An aspartate on one of the target's helices sits within this binding site, hydrogen-bonded to the backbone of an antibody loop. The target is a DUF1330 domain-containing protein from Agromyces, and the binder is an antibody Fv.

Target sequence: MCCLLWAQPGLEDDLVAYEDRVLALLPDYGIEVTERIRSDRGPQRPVEVQLYRVPGQALLDAYLADPRRLELAAERDRVVARTELFRVSSP

Starting design: VH: EVQLVQSGAEVKKPGASVKVSCKASGYTSKYAQIHWVRQAPGQGLEWIGGIFDVLGGPVYRRKFQGRVTMTADTSTSTVYMELSSLRSEDTAVYYCARWEVDLDTTVWGQGTLVTVSS VL: DVQVTQSPSSLSASVGDRVTITCRSSQSTREERYFAFESWYLHKPGKAPQLLIYEGSNRASGVPDRFSGSGSGTDFTLTISSLQPEDFATYYCMQSFAMINTFGQGTKVEIK

In silico complex, binder last:
Amino acid sequence: MCCLLWAQPGLEDDLVAYEDRVLALLPDYGIEVTERIRSDRGPQRPVEVQLYRVPGQALLDAYLADPRRLELAAERDRVVARTELFRVSSP
Amino acid sequence: EVQLVQSGAEVKKPGASVKVSCKASGYTSKYAQIHWVRQAPGQGLEWIGGIFDVLGGPVYRRKFQGRVTMTADTSTSTVYMELSSLRSEDTAVYYCARWEVDLDTTVWGQGTLVTVSS
Amino acid sequence: DVQVTQSPSSLSASVGDRVTITCRSSQSTREERYFAFESWYLHKPGKAPQLLIYEGSNRASGVPDRFSGSGSGTDFTLTISSLQPEDFATYYCMQSFAMINTFGQGTKVEIK
């Protein structure tokens, strides 16, 4: 899985800090973050590109319901402007 | 192979409660999700709620919040769904389903008919 | 909670016909639009539901390649390229988000 994340204007560092907190939950779901790449600043580019190894999409779905993640929903809404998620594979 | 065996049919009066059991054979994955789905006569499938151990508690559809309780007994590989304050509209076949997420498989119980008659 | 509207509610078809069933989700949040995923089920009277398509377009084990799923998010579709006698059943879509699963109302496929 590949996730692209755009920050609200001026909140790029806050988005990264938010992601630090929620990505720490993923091992409980058997999800491994294989790459985490911060891009150059710019309004058209995602702040962060994340690659996951996900055993099944229902595990990622359950992570979205984690109470520890839900407690951070106001912060997520404040800092994340746009998210894209799609399946990827190695050539 | 996993099999799910549900408890037998029940006849209840309005206002009563029913507790349906679902016993899994070969339950081995902590990533399995257990879900409850019902079908009333002449109606479609309706998801009620589910259990995933990692979450620590069940998730329910809002419509059933306050009337449904889902529990698990890991020592017997059995999950339960209890529905209270029964109405005639709750007459349905109730299915348990186990999603083996890491194996991309879904297994369904045989269904349990619950009849609520006034 | 999202609402999922399935259409048509029923159809009559002949063996060999192409059948298309569509679901539309009310999705209300940015996360629902990006992270929700879709499944398709077949259900015959007296039997448990059977998974046909998971994660939008993946066929479950043993499902013939005449079944295909496409689309995601607000609009998603099941296509049966050439209807067979065993395919007369009721079909349900389902959308999943954050452990909440929402079925469409179902489409009954009947022999003409």

Every structure and outcome here reflects a computed view of the interface, with nothing measured in a laboratory. Binder residues carry H: for the heavy chain or L: for the light chain, and target residues have no prefix. Numbering is sequential along each chain, following no antibody scheme.

In CDR-L3, L:Ser96 grazes that aspartate, Asp61. What does L:Ser96Asn do?

Predicted binding is greatly reduced, and the model cannot place the binder reliably. The larger amide may crowd the loop whose backbone holds Asp61.

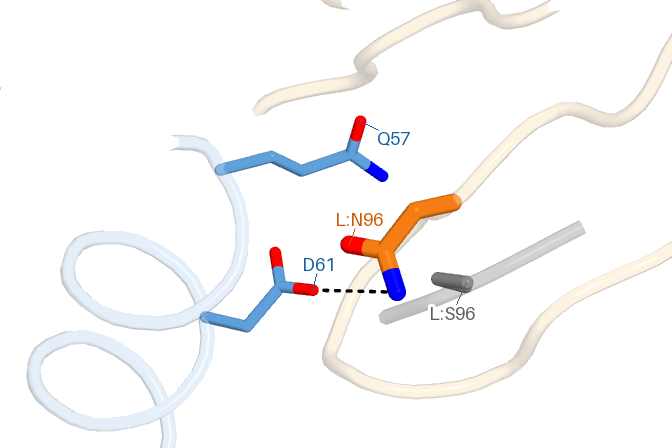
L:Ser96Asn is shown near Gln57 and Asp61, with the old side chain gray, the new one orange and target residues blue. In every panel, a dashed line is a polar contact in that particular model; the text follows the consensus of the predictions, so the two can differ.

H:Val54 in CDR-H2 rests against Asp28 and Tyr29. How does H:Val54Lys fare?

The modelled interaction gets weaker. Lysine only brushes Asp28, forms no salt bridge and leaves Tyr29. A flexible, charged chain seems a poor replacement for valine's compact packing.

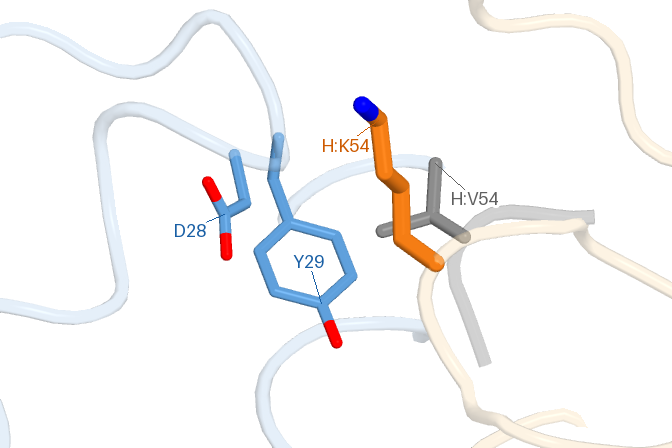
H:Val54Lys appears beside Asp28 and Tyr29.

L:Glu31 in CDR-L1 forms salt bridges with Arg69 and Arg76 and lies along the latter. What follows from L:Glu31Asp?

There is a large predicted loss, with no dependable bound arrangement. Aspartate keeps the charge but is one methylene shorter, which suggests that reaching the arginines matters.

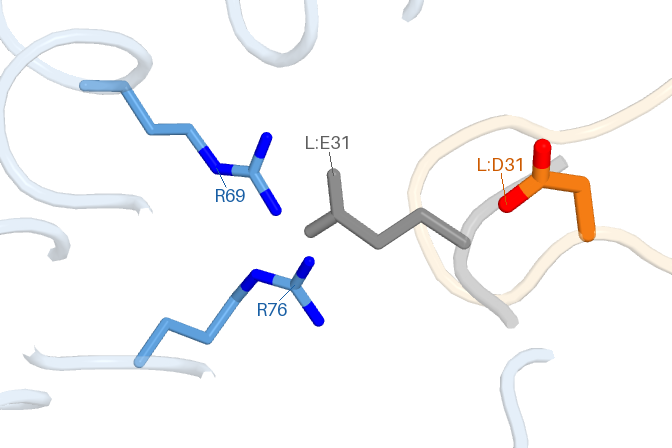
L:Glu31Asp is drawn with Arg69 and Arg76.

In CDR-L2, L:Glu55 lies against Gln57, hydrogen-bonds to its backbone and forms a salt bridge with Arg87. What is the effect of L:Glu55Asn?

The modelled interaction gets much weaker, and the binder's position becomes uncertain. Asparagine can hydrogen-bond, but being shorter and neutral, it probably cannot replace the pairing with Arg87.

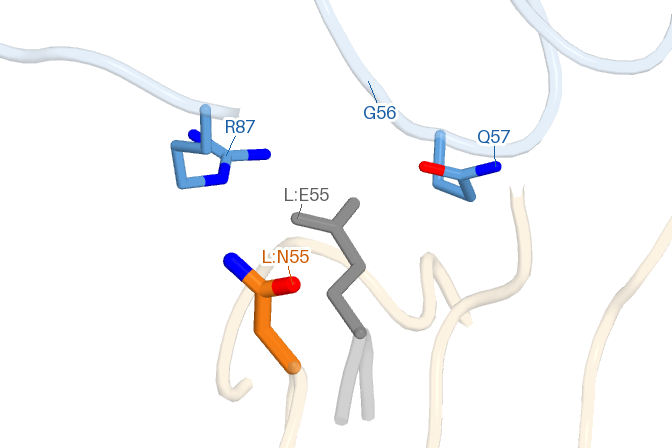
L:Glu55Asn is shown with Gly56, Gln57 and Arg87.

What if L:Glu55Ile puts a hydrophobic side chain where that glutamate meets Gln57 and Arg87?

Predicted binding is sharply reduced, and no trustworthy complex emerges. Isoleucine's side chain offers neither charge nor hydrogen bonds, a likely mismatch for this polar spot.

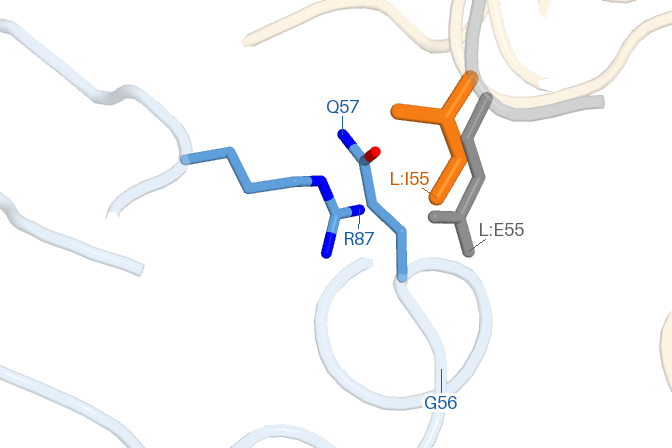
L:Glu55Ile is overlaid on the earlier design's pose, with Gly56, Gln57 and Arg87.

H:Asp102 in CDR-H3 makes only glancing contact with Pro55. What happens with H:Asp102Gly?

The predicted loss is large, and the model finds no convincing placement. So faint a contact does not explain this, though glycine's flexibility may unsettle the loop that presents H:Val101 to the target.

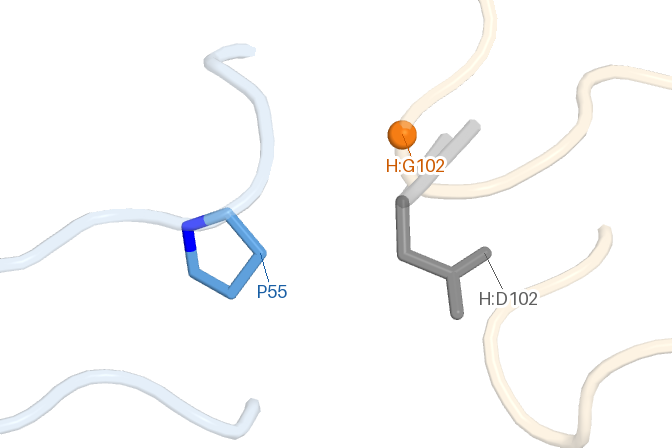
H:Asp102Gly is overlaid on the earlier design's pose beside Pro55.

The ring of L:Phe97 in CDR-L3 leans on Leu64. How does L:Phe97His compare?

Predicted binding is greatly reduced, leaving the bound geometry unresolved. Histidine is also aromatic, but its smaller, more polar ring presumably suits leucine's hydrocarbon surface less well.

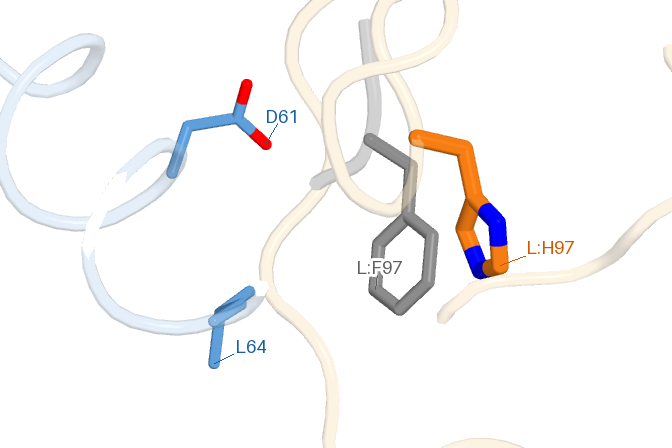
L:Phe97His is overlaid on the earlier design's pose, with Asp61 and Leu64.

Its neighbour L:Ala98 sits against Leu64 and Ala65 while its backbone hydrogen-bonds to Asp61. What does L:Ala98Val bring?

It brings a large predicted loss, without a reliable pose. There may be too little room against the helix for a branched side chain, which could push the backbone away from Asp61.

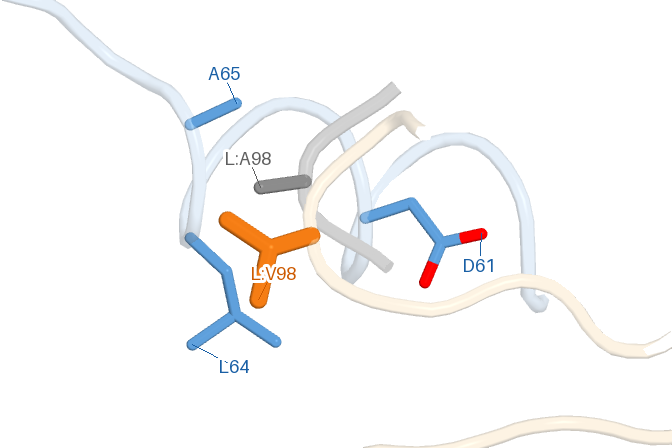
L:Ala98Val appears with Asp61, Leu64 and Ala65.

In CDR-L1, L:Phe35 nestles among Leu64, Thr83 and Leu85. What comes of L:Phe35Leu?

The modelled interaction becomes far weaker, and the binder has no clear position. Leucine is still hydrophobic, but it probably lacks the breadth to span this patch between helix and strand.

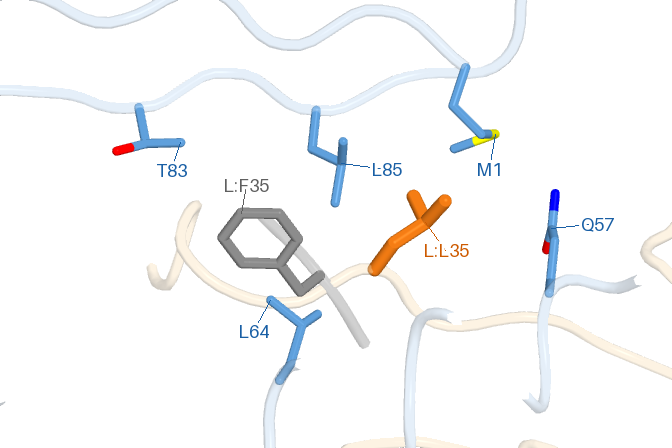
L:Phe35Leu is shown with residues including Leu64, Thr83 and Leu85.

L:Tyr34, in the same loop, lies against Thr83 on a target strand. How does the design respond to L:Tyr34Pro?

Predicted binding is sharply reduced, and the complex cannot be modelled with confidence. Proline restricts the backbone and removes its amide hydrogen, so it may distort the loop carrying L:Glu31 and L:Phe35.

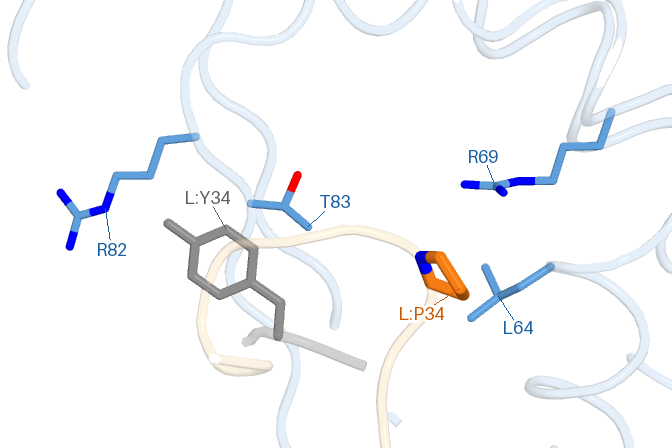
L:Tyr34Pro is overlaid on the earlier design's pose, with Leu64, Arg69, Arg82 and Thr83.

L:Ala36, also in CDR-L1, just skims Gln57. What does the substitution L:Ala36Val do?

The result is a predicted loss. Valine makes no lasting target contact, while H:Tyr31 loses its packing with Gly30 and H:Val101 with Gly56 and Ala58. The added bulk may act indirectly, nudging how the two chains meet the target.

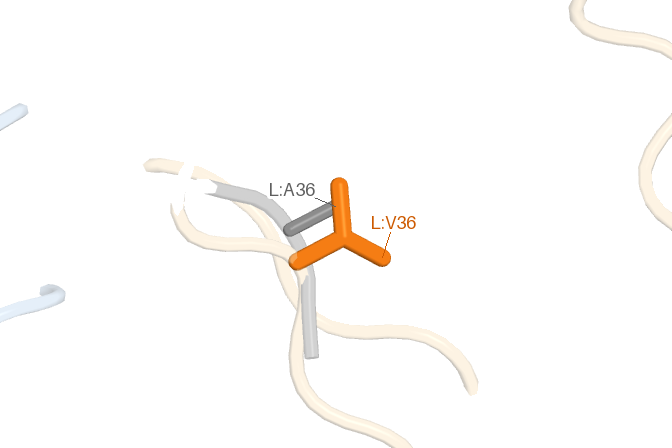
L:Ala36Val is shown with no target residue close enough to draw.

What happens when L:Tyr34Glu replaces the ring lying against Thr83 with an acidic side chain?

Predicted binding is improved, and this variant replaces the starting design as the best design so far. Glutamate still rests on Thr83, and adds a hydrogen bond to its backbone and a salt bridge with Arg76. These likely outweigh any repulsion from L:Arg30, which now lies near Arg76.

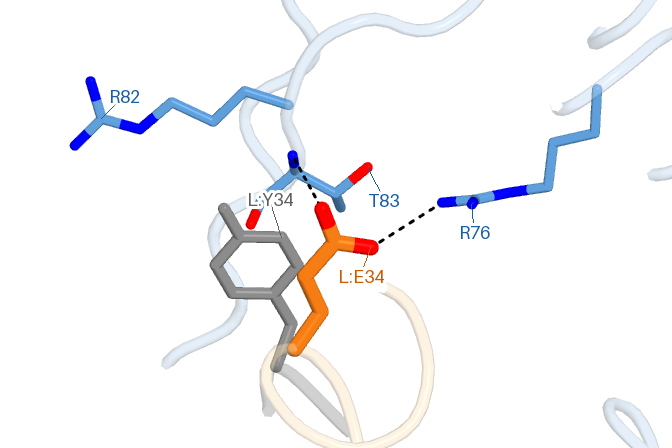
L:Tyr34Glu is drawn with Arg76, Arg82 and Thr83.

With L:Glu34 carried forward, L:Phe37 in CDR-L1 contacts Gln57 and Asp61. How does L:Phe37Arg fare in this round?

The modelled interaction gets weaker. Arginine keeps the Gln57 contact and forms a salt bridge with Asp61, but the binder shifts. Some packing is gained, including H:Val54 with Leu59, while H:Tyr31 loses packing with Gly30, H:Phe52 leaves Tyr29 and H:Gln33 loses its hydrogen bond to the Ala58 backbone. The new charge pair apparently does not repay that disruption.

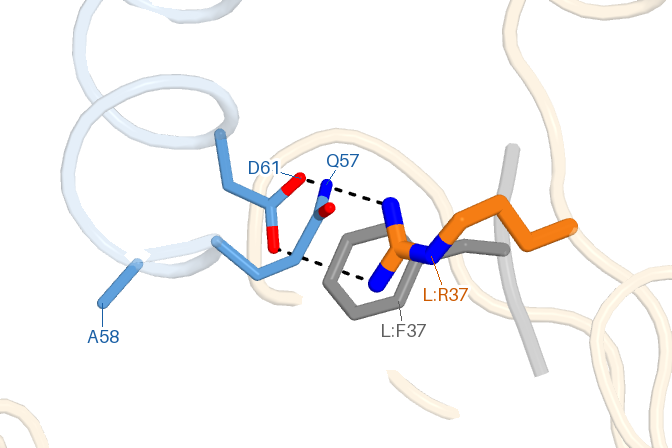
L:Phe37Arg appears with Gln57, Ala58 and Asp61.

In the best design so far, L:Glu55 still engages Gln57 and Arg87. What follows when L:Glu55Ala trims it to a methyl group?

A large predicted loss follows, with no credible placement. Asparagine, isoleucine and alanine differ in size and polarity yet fare alike, which points to the missing carboxylate as the common cause.

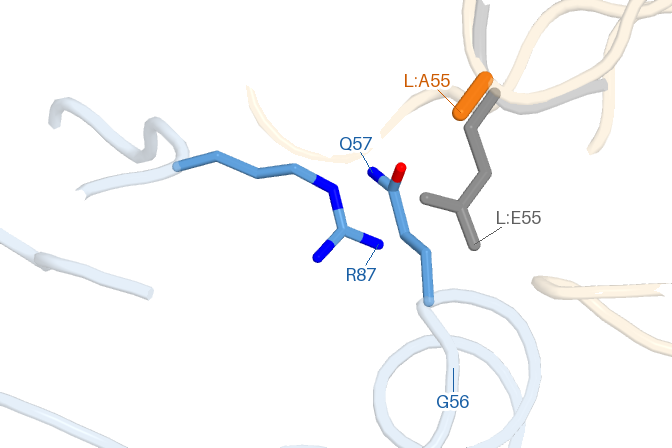
L:Glu55Ala is overlaid on the earlier design's pose, with Gly56, Gln57 and Arg87.

L:Glu31 still forms its salt bridges with Arg69 and Arg76. What is the effect of L:Glu31Tyr?

Predicted binding is reduced. Tyrosine hydrogen-bonds to Arg69 and lies against Arg76, but this position's salt bridges are gone. The loss is milder than with aspartate, suggesting that reach matters as well as charge, although L:Glu34 is now present and may cushion the change.

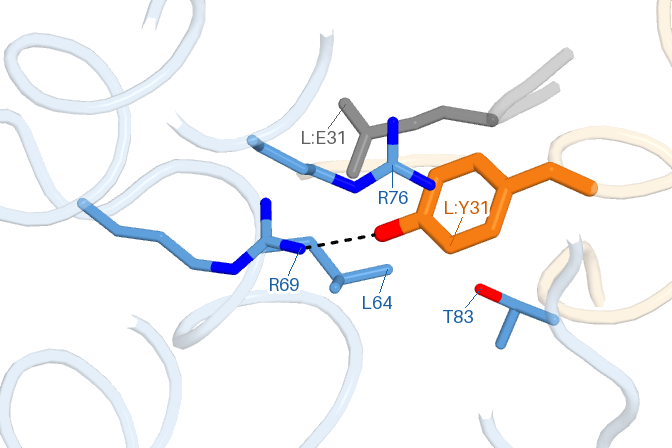
L:Glu31Tyr is shown with Leu64, Arg69, Arg76 and Thr83.

H:Gly57 in CDR-H2 has no consistent contact with the target. What comes of H:Gly57Asn?

The modelled interaction gets stronger, and the substitution is kept. Asparagine hydrogen-bonds to Tyr29. Elsewhere, H:Gln33 gains a hydrogen bond to Asp61, and the backbones of H:Val101 and the target's Gln57 bond to each other. H:Leu55 trades Ala65 for Asp28, while H:Val54 leaves Asp28 and Tyr29. The gain plausibly comes from both the direct bond and these surrounding adjustments.

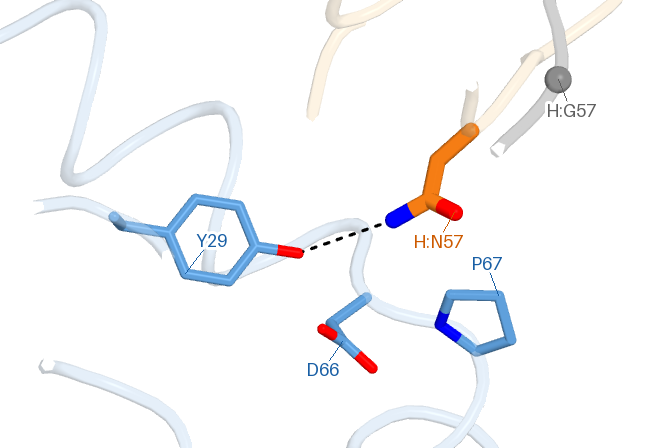
H:Gly57Asn is drawn with Tyr29, Asp66 and Pro67.

The best design overall combines L:Tyr34Glu and H:Gly57Asn. Its predicted binding is greatly improved over the start, and its interface is modelled with confidence.

Final design: VH: EVQLVQSGAEVKKPGASVKVSCKASGYTSKYAQIHWVRQAPGQGLEWIGGIFDVLGNPVYRRKFQGRVTMTADTSTSTVYMELSSLRSEDTAVYYCARWEVDLDTTVWGQGTLVTVSS VL: DVQVTQSPSSLSASVGDRVTITCRSSQSTREEREFAFESWYLHKPGKAPQLLIYEGSNRASGVPDRFSGSGSGTDFTLTISSLQPEDFATYYCMQSFAMINTFGQGTKVEIK

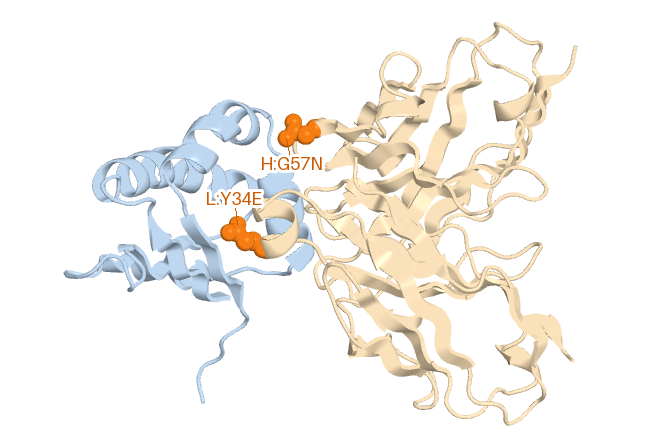
The whole final complex shows the target in pale blue and the binder in pale orange, with the L:Tyr34Glu and H:Gly57Asn side chains as orange spheres.

The predictions favor long acidic side chains opposite this target's arginines: L:Glu31 for Arg69 and Arg76, L:Glu34 for Arg76, and L:Glu55 for Arg87. At Asp61 they favor neutral partners, with hydrogen bonds from H:Gln33 and the backbones of L:Ala98 and L:Met99, and the ring of L:Phe37 alongside. Around Leu64, they prefer the broad ring of L:Phe35 and the small methyl of L:Ala98. L:Phe97 is also preferred to histidine, although its Leu64 contact is not evident in the final model. The heavy chain surrounds Tyr29 with aromatic and hydrophobic packing from H:Tyr31, H:Phe52 and H:Leu55, joined by the amide of H:Asn57, while H:Val101 lies along the stretch from Pro55 to Leu59.

The predictions disfavor shortening or neutralizing L:Glu31 or L:Glu55, and adding bulk at L:Ala36, L:Ser96 or L:Ala98. They also count against a positive charge in place of H:Val54 or L:Phe37, despite the nearby aspartates, and against changes likely to reshape a loop, such as proline at position L:34 or glycine at H:102.